Target: SsgA family sporulation/cell division regulator, from Streptosporangiaceae (the sequence may be one domain of it).

Target sequence: MSTVSRRIALWSEGEGDHRPLPALISYVSTDPYCLRLAFLGANGRVTVEWEFARELLVFGLITAVGDGDVRIEPALRDEDLDLGVRIALVPDSIDEAFTLWTSSAPLWRFLRDTYALVSLGAESCLLDVDAAINRLLADPGEVGT

Starting binder, a 68-residue minibinder: MKFDLKDKSLTKKEKIIKLNEYFKEIFEQGLEYREKHKDDPEGEEKYQRFLKDLIKEAFDKRLFLFDN

Predicted starting complex, target first:
């Protein structure tokens, strides 16, 4: 099992001078389709965690995409800032999105590192349970392999 | 691509915006291809190869701008 993780900072939209929200974005090779975005409390422990598709973040860095609880789109905040992304999260307990902004550069670097670990299109090979079962049922231990 | 990443008449922010519009156009063409060929097993395989190339190009060019 291999993991890629990066600390990132996000900002709540609509209220200005808020301090950044610290988070950990992570990818684990044994769950190759998904990312985890974990918000950190003052003690550094995870307070809430969101899971969404790796491809959703890739697409969201390019154009507006959404999948139910999570929407991601490119977003300019200010000419003094690089192009970032807006991430809208919809908690099950309320109908309103929690909208955040973050810089895109750390996310591009994070994704590059995840695709160096598990390339696009290789996710299914890591989870090929049918092939593993077939090898077991062929009983190669008695004949060969 | 409609512009040179090394064009000194463009600011870094202008280059990033233009690059994102370029990738958006290509990404949308890819989605159109995928939908048109959704019943063809070779269509999905070709789309996945295209997407891999697009993502690699996006990594290379966006990170080039961040580093330079």
């Amino acid at each position: 099992m291999s993991t890629v993780s990066r600390r990132i900072a996000l900002w709540s939209e609509g209220e200005g001078d808020h301090r950044p929200l610290p988070a950990l974005i992570s990818y684990v090779s044994t769950d190759p389709y998904c990312l985890r975005l974990a918000f950190l409390g003052a003690n550094g422990r995870v307070t809430v965690e969101w899971e969404f598709a790796r491809e959703l973040l890739v697409f969201g860095l390019i154009t507006a995409v959404g999948d139910g609880d999570v929407r991601i789109e490119p977003a300019l905040r200010d000419e003094d800032l690089d192009l970032g992304v807006r991430i809208a999260l919809v908690p099950d307990s309320i109908d309103e999105a929690f909208t955040l902004w973050t810089s895109s550069a750390p996310l591009w670097r994070f994704l590059r590192d995840t695709y160096a670990l598990v390339s696009l299109g290789a996710e299914s090979c890591l989870l090929d349970v049918d092939a593993a079962i077939n090898r077991l049922l062929a009983d190669p231990g008695e004949v060969g392999t | 691509m409609k512009f040179d990443l090394k064009d000194k008449s463009l600011t870094k922010k202008e280059k990033i915006i233009k690059l994102n519009e370029y990738f958006k156009e290509i990404f949308e063409q890819g989605l159109e291809y995928r939908e048109k060929h959704k019943d063809d097993p070779e269509g999905e395989e070709k789309y996945q190869r295209f997407l891999k190339d697009l993502i690699k190009e996006a990594f290379d060019k966006r990170l080039f701008l961040f580093d330079n």

Every structure and every outcome below is a prediction model's view of the interface, not a laboratory result.

## Trial 1: I17R

Q: The starting design is the first baseline. In its helix 1, the mutation I17R replaces a nonpolar side chain with a long, positively charged one. How does the variant fare?

A: It ranks worse in the prediction, so the baseline stays as it is. The binder's Ile17 packs against the target's Leu76, while the model cannot place Arg17 with any confidence. A likely reason is that a charged side chain gains little beside a nonpolar leucine.

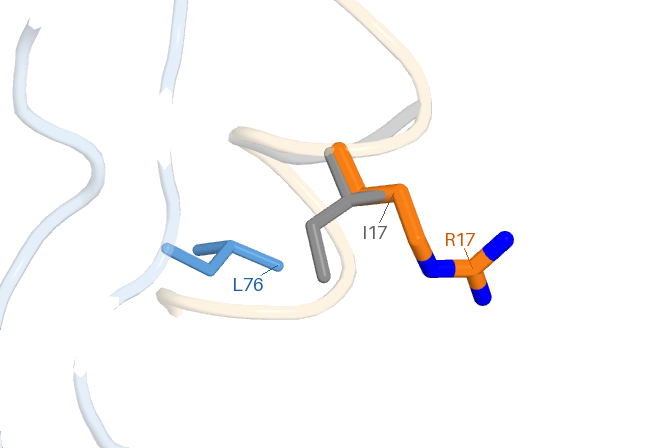
Close-up of I17R, with the variant laid onto the earlier design's pose: old side chain gray, new one orange, the target's Leu76 blue. In every panel, a dashed line is a polar contact in that particular model; the description keeps to bonds found in a majority of the models.

## Trial 2: Y47F

Q: In helix 2 of the binder, Y47F removes a hydroxyl group and keeps the aromatic ring. What does that change?

A: Very little: the variant ranks about level with the baseline, which is kept. The binder's Tyr47 only grazes the target's Phe59, and Phe47 only grazes the target's Glu55. The pose shifts, and the binder's Phe66 loses its packing on the target's Trp108. A side chain so lightly engaged probably has little to lose with its hydroxyl.

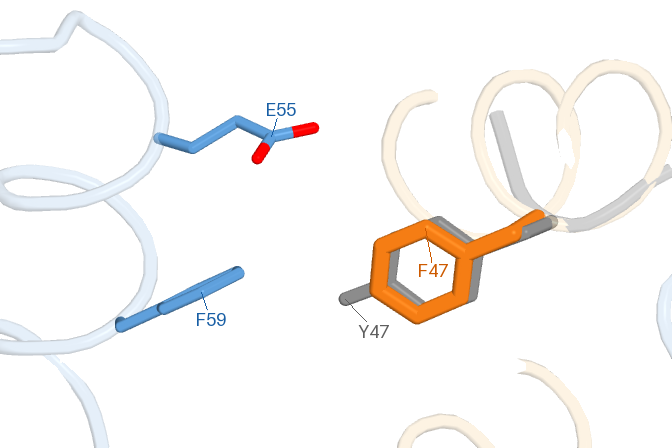
Close-up of Y47F, with the old binder laid onto the new pose, near the target's Glu55 and Phe59.

## Trial 3: L54F

Q: L54F, also in helix 2, swaps one nonpolar side chain for a larger, aromatic one. Does the size matter?

A: The variant comes out ahead in the prediction and becomes the new baseline, so Phe54 is carried forward. Leu54 has no steady contact with the target, whereas Phe54 packs against the target's Ile62. The pose also shifts: the binder's Ile16 now packs on the target's Asp82 and its Arg62 forms a salt bridge with the same residue, while its Lys52 loses the target's Leu120. The larger nonpolar side chain plausibly helps by reaching a surface that leucine does not.

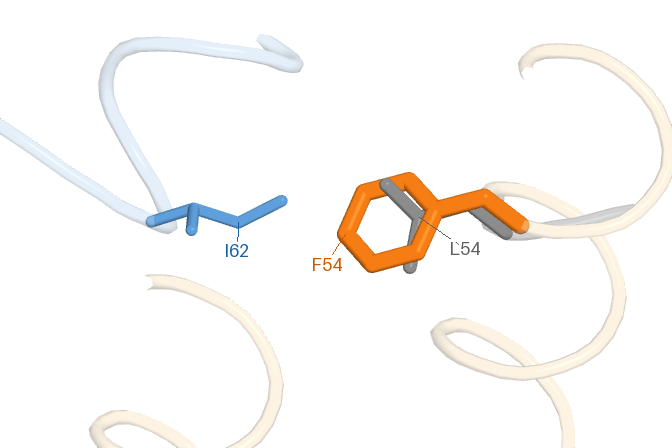
Close-up of L54F beside the target's Ile62.

## Trial 4: E28Q + L51F + D67N

Q: This variant combines three mutations. E28Q in helix 1 and D67N in helix 2 each remove a negative charge, and L51F in helix 2 adds an aromatic ring. Where does the combination land?

A: Behind the baseline in the prediction, so none of the three is kept. The binder's Phe51 trades the target's Phe59 for Val58 and Tyr115 and holds on to Leu120. Glu28's faint touch on the target's Thr63 disappears. Asp67 has a salt bridge with the target's Arg109, and Asn67 has no steady contact. In the shifted pose the binder gains contacts through Lys13, Tyr47 and Gln48 but loses those of Ile16, Ile17 and Phe23. Losing the charge pair may contribute, since asparagine is neutral, but the trial cannot separate the three.

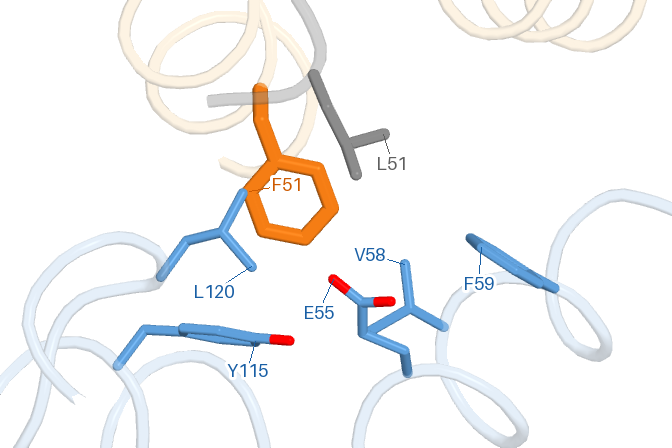
Close-up of L51F among the target's Glu55, Val58, Phe59, Tyr115 and Leu120.

## Trial 5: K52R + R62L + L63A

Q: Three helix 2 mutations arrive together. K52R keeps a positive charge, R62L removes one, and L63A trims a nonpolar side chain. What is the net effect?

A: The modelled interaction gets weaker, and the baseline stands. The binder's Arg62 makes a salt bridge with the target's Asp82, hydrogen bonds to Ser104 and the backbone of Leu83, and packs on Trp108; Leu62 keeps only the packing. Ala63 still touches the target's Arg112 but loses Trp108 and Arg109. Arg52 makes only light contacts, as Lys52 does. Lost polar bonds and lost nonpolar surface both fit the result, and their shares cannot be told apart.

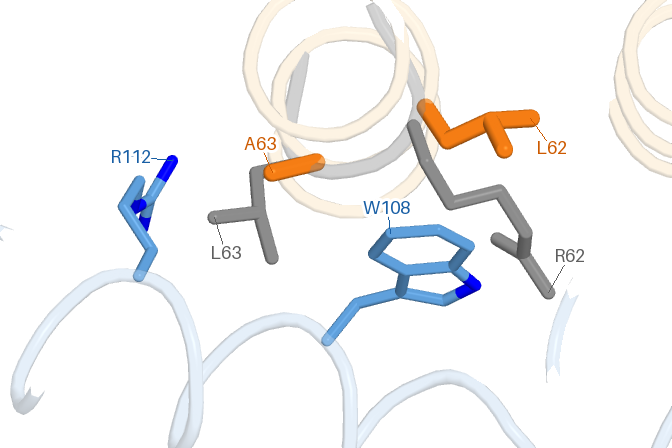
Close-up of R62L and L63A, with the old binder laid onto the new pose, near the target's Trp108 and Arg112.

## Trial 6: E28K

Q: E28K, in helix 1, reverses the charge of a side chain. Is that tolerated?

A: Not according to the model, which ranks the variant lower; Glu28 stays in the baseline. Glu28 only brushes the target's Thr63, and Lys28 has no steady contact. Elsewhere, the binder's Lys52 gains the target's Leu120 and its Ile16 loses Asp82. These small changes do not clearly explain the drop.

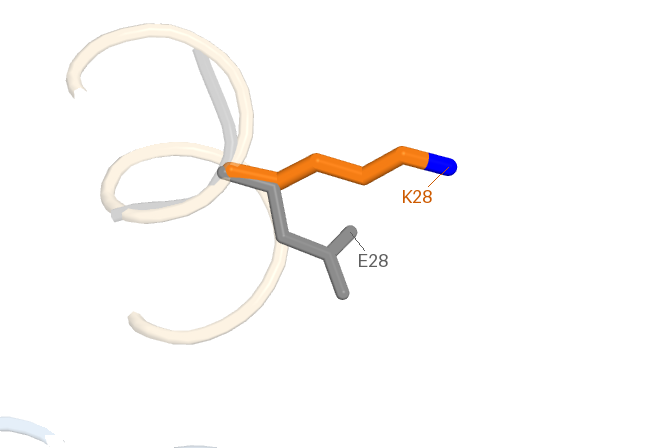
Close-up of E28K, with the old binder laid onto the new pose; no target residue is close enough to be drawn.

## Trial 7: N20L

Q: N20L replaces a polar side chain in helix 1 with a nonpolar one. Does extra greasiness pay here?

A: The variant is computed to be unfavorable, and the baseline keeps Asn20. The asparagine side chain hydrogen-bonds to the backbone of the target's Ile62 and packs on Leu83. Leu20 keeps Leu83 and adds the target's Pro74, but leucine cannot make that hydrogen bond, which is the likeliest cost. The shifted pose also drops contacts made by the binder's Ile16, Ile17 and Phe59.

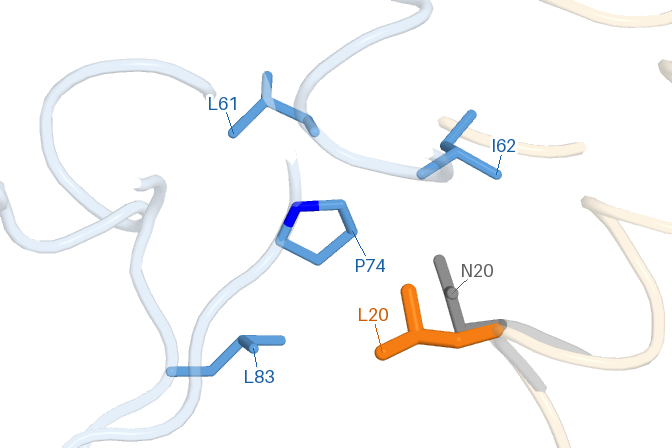
Close-up of N20L, with the old binder laid onto the new pose, near the target's Leu61, Ile62, Pro74 and Leu83.

## Trial 8: Y47R

Q: Position 47 in helix 2 returns, this time with Y47R, which brings in a positive charge. Can it find a use?

A: It finds a partner, yet the variant ranks worse than the baseline, which remains. Tyr47 merely grazes the target's Phe59, while Arg47 forms a salt bridge with the target's Glu55. The binder's Phe54 and Ile55 also gain packing, on the target's Phe59 and Leu120, and only Ile16's contact with Asp82 is lost. The contacts do not account for this result; a new salt bridge is no guarantee of a better prediction.

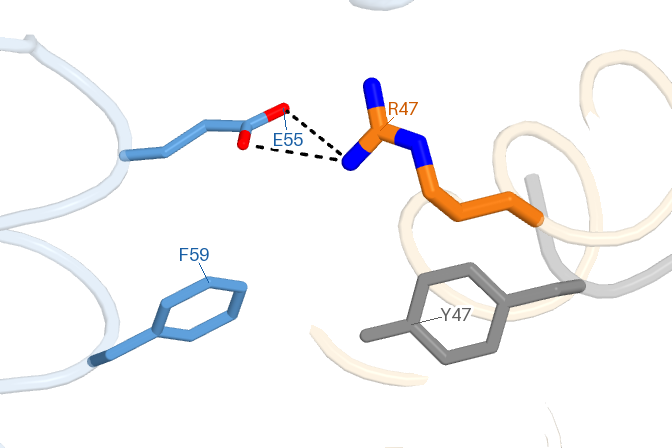
Close-up of Y47R near the target's Glu55 and Phe59.

## Trial 9: L51V

Q: L51V shortens a nonpolar side chain in helix 2. Is the smaller version enough?

A: The prediction puts it behind the baseline, so Leu51 stays. Leu51 packs on both Phe59 and Leu120 of the target, and Val51 reaches only Leu120. The smaller side chain probably covers too little nonpolar surface. The binder's Ile16 also loses the target's Asp82 as the pose shifts.

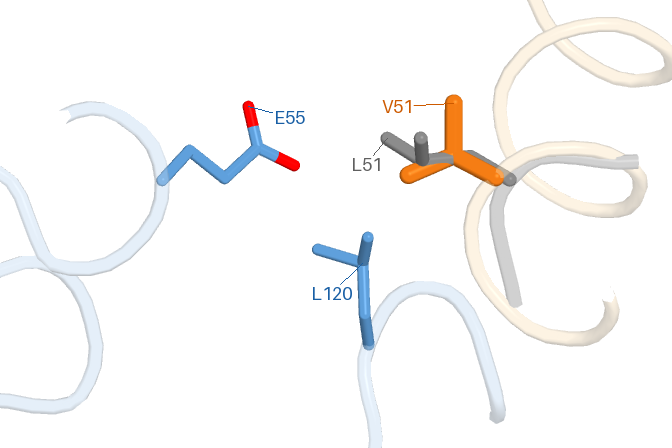
Close-up of L51V, with the old binder laid onto the new pose, near the target's Glu55 and Leu120.

## Trial 10: F23V

Q: F23V, in helix 1, replaces an aromatic ring with a small nonpolar side chain. What follows?

A: The variant ranks lower, and the baseline keeps Phe23. Phe23 packs on the target's Ile62, but the model does not settle on a position for Val23. Valine is nonpolar too, so the loss of size is the more plausible reason.

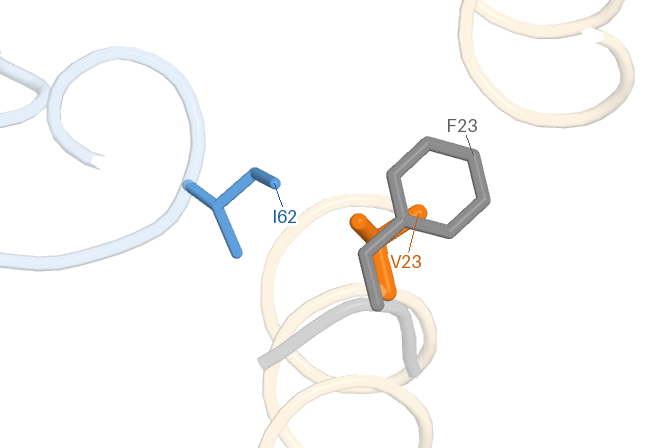
Close-up of F23V beside the target's Ile62.

## Trial 11: R62F

Q: R62F gives up a positive charge in helix 2 for an aromatic ring. Is that a good exchange?

A: The model strongly favors it: the variant ranks far better and becomes the new baseline, now carrying Phe54 and Phe62. Arg62 gives up its salt bridge with the target's Asp82 and its hydrogen bonds to Ser104 and the backbone of Leu83. Phe62 keeps the packing on the target's Trp108 and adds Ile62. An aromatic, nonpolar side chain probably suits these two neighbors better than a charged one. The earlier R62L came with two other mutations, so it does not show how leucine alone would do.

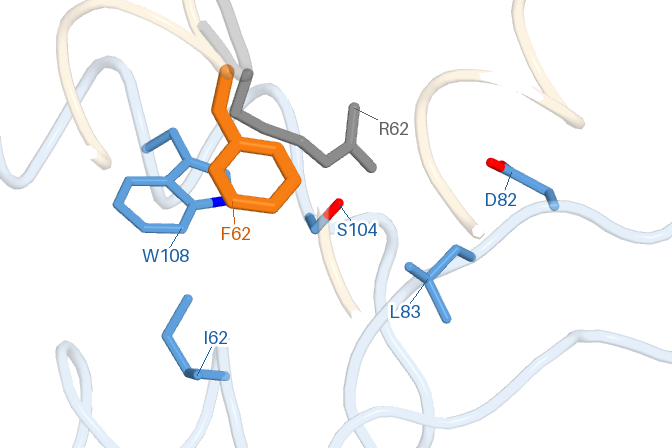
Close-up of R62F among the target's Ile62, Asp82, Leu83, Ser104 and Trp108.

## Trial 12: F27M

Q: In helix 1, F27M exchanges an aromatic ring for a flexible nonpolar chain. Are the two interchangeable?

A: Not in this prediction, where the variant falls behind and Phe27 stays in the baseline. Both side chains pack on the target's Phe59 and Thr63, so the listed contacts do not explain the difference. Loss of the aromatic ring is a possible reason.

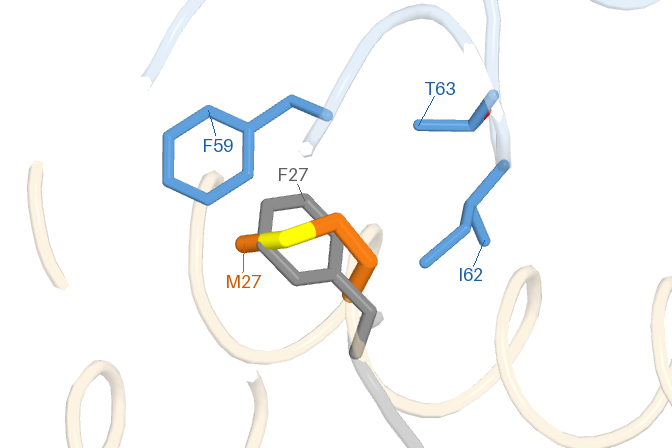
Close-up of F27M near the target's Phe59, Ile62 and Thr63.

## Trial 13: I17W + A58Y + F59D

Q: Here I17W enlarges a helix 1 side chain, while in helix 2 A58Y adds a bulky ring and F59D puts a negative charge in place of one. How do they do together?

A: The variant ranks far worse, and the baseline is unchanged. Trp17 still packs on the target's Leu76, and Tyr58 still packs on Trp108. Phe59 touches the target's Trp108, Leu111, Arg112 and Tyr115, whereas Asp59 keeps only Arg112, through a salt bridge. The pose shifts, and the binder's Phe62 loses Trp108. Putting a charge where a nonpolar ring had several partners may be costly, but the three mutations are not tested apart.

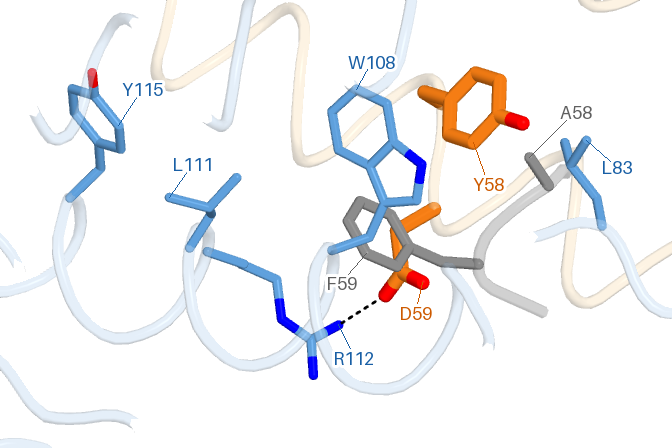
Close-up of F59D and A58Y near the target's Leu83, Trp108, Leu111, Arg112 and Tyr115.

## Trial 14: D53A + I55M + A58I

Q: Three more helix 2 mutations come as a set: D53A removes a charge, I55M swaps one nonpolar side chain for another, and A58I adds bulk. Does the set help?

A: It is computed to be highly unfavorable, and the baseline holds. Position 53 has no steady contact before or after. Met55 keeps the target's Val58 and Leu120 and adds Tyr115; Ile58 keeps Trp108 and adds Ile62. The contacts grow while the ranking drops sharply, so they do not explain the result, and no single mutation can be blamed.

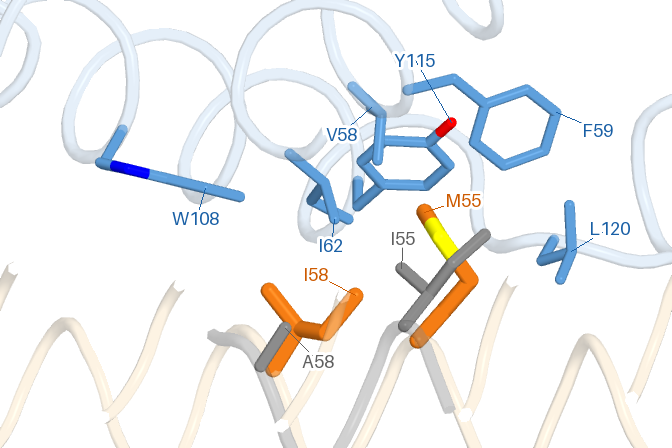
Close-up of I55M and A58I near the target's Val58, Phe59, Ile62, Trp108, Tyr115 and Leu120.

## Trial 15: A58S

Q: A58S, in helix 2, adds just a hydroxyl group to a small side chain. Does the model notice?

A: Hardly: the variant and the baseline rank about the same, and the baseline is kept. Ala58 and Ser58 both pack on the target's Trp108, and the binder's Lys13 gains the target's Asp82 in a shifted pose. Serine is nearly as small as alanine, which fits the near tie.

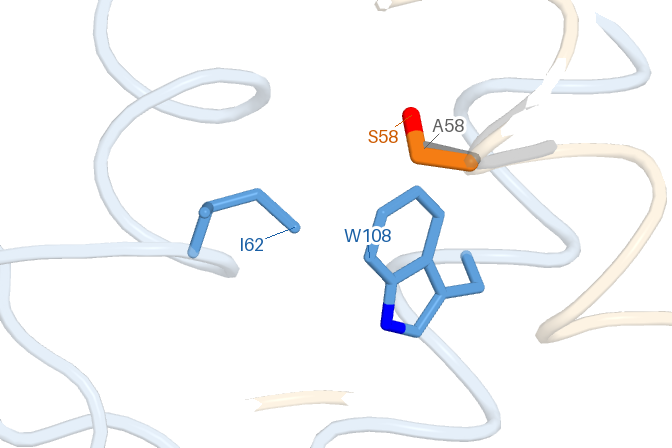
Close-up of A58S, with the old binder laid onto the new pose, near the target's Ile62 and Trp108.

## Trial 16: A58S + F59L + F66Y

Q: A58S comes back with two helix 2 partners: F59L, which exchanges an aromatic ring for a smaller nonpolar side chain, and F66Y, which adds a hydroxyl to a ring. What does the trio do?

A: It ranks better than the baseline, and all three mutations are carried forward. Ser58 still packs on the target's Trp108. Leu59 keeps Trp108, Leu111 and Tyr115 but loses Arg112. Tyr66 keeps Ala105 and Trp108, and its backbone gains a hydrogen bond to Arg109. The binder's Phe54 and Ile55 also pick up packing in the shifted pose. Since A58S alone changes almost nothing, the gain probably depends on F59L, F66Y or the combination, but which one is unresolved.

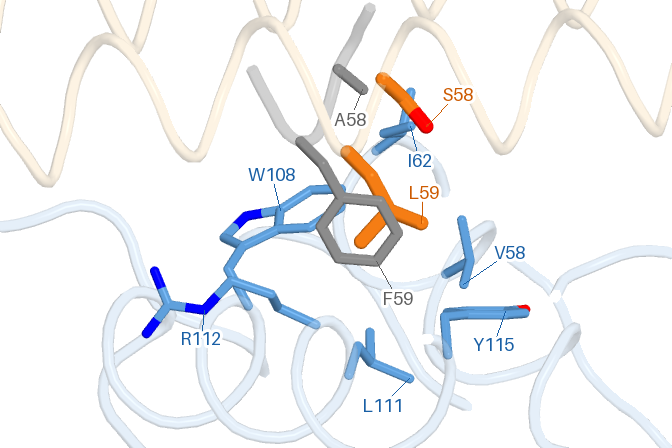
Close-up of F59L and A58S near the target's Val58, Ile62, Trp108, Leu111, Arg112 and Tyr115.

## The overall best

The last variant is the overall best, and it ranks far better than the starting design in the prediction. It carries L54F, A58S, F59L, R62F and F66Y.

Final sequence: MKFDLKDKSLTKKEKIIKLNEYFKEIFEQGLEYREKHKDDPEGEEKYQRFLKDFIKESLDKFLFLYDN

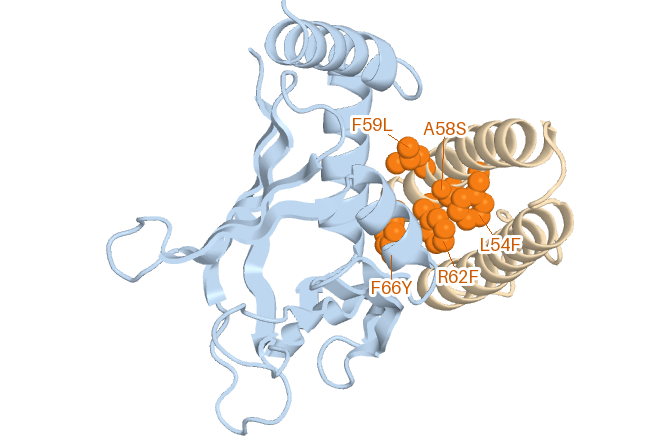
The whole final complex, target pale blue and binder pale orange, with the side chains that differ from the start as orange spheres.

## What this target wants from a binder

The predictions favor two helices that present mostly nonpolar side chains. In helix 1, Phe23 and Phe27 meet the target's Ile62, Phe59 and Thr63, and the smaller or non-aromatic replacements tried there rank worse. Ile17 sits on Leu76, where arginine does poorly. Asn20 is the polar exception: its hydrogen bond to the backbone of Ile62 appears worth keeping.

In helix 2, Phe54 and Phe62 have the clearest support, each ranking better as a single mutation. Both pack on the target's Ile62, and Phe62 also covers Trp108. Leu51 is favored over valine. Position 58 accepts alanine or serine; larger side chains appear only in losing combinations, so bulk there is a risk rather than a proven fault. Leucine at 59 and tyrosine at 66 belong to the best design, though their separate effects are unknown. Asp67 pairs with the target's Arg109 and Arg112, and keeping its charge is sensible but not tested alone.

What to avoid is a charge facing the nonpolar patch, or a shortened side chain where a larger one fills it. It is also unwise to count contacts alone: Arg47 gains a salt bridge and still ranks worse.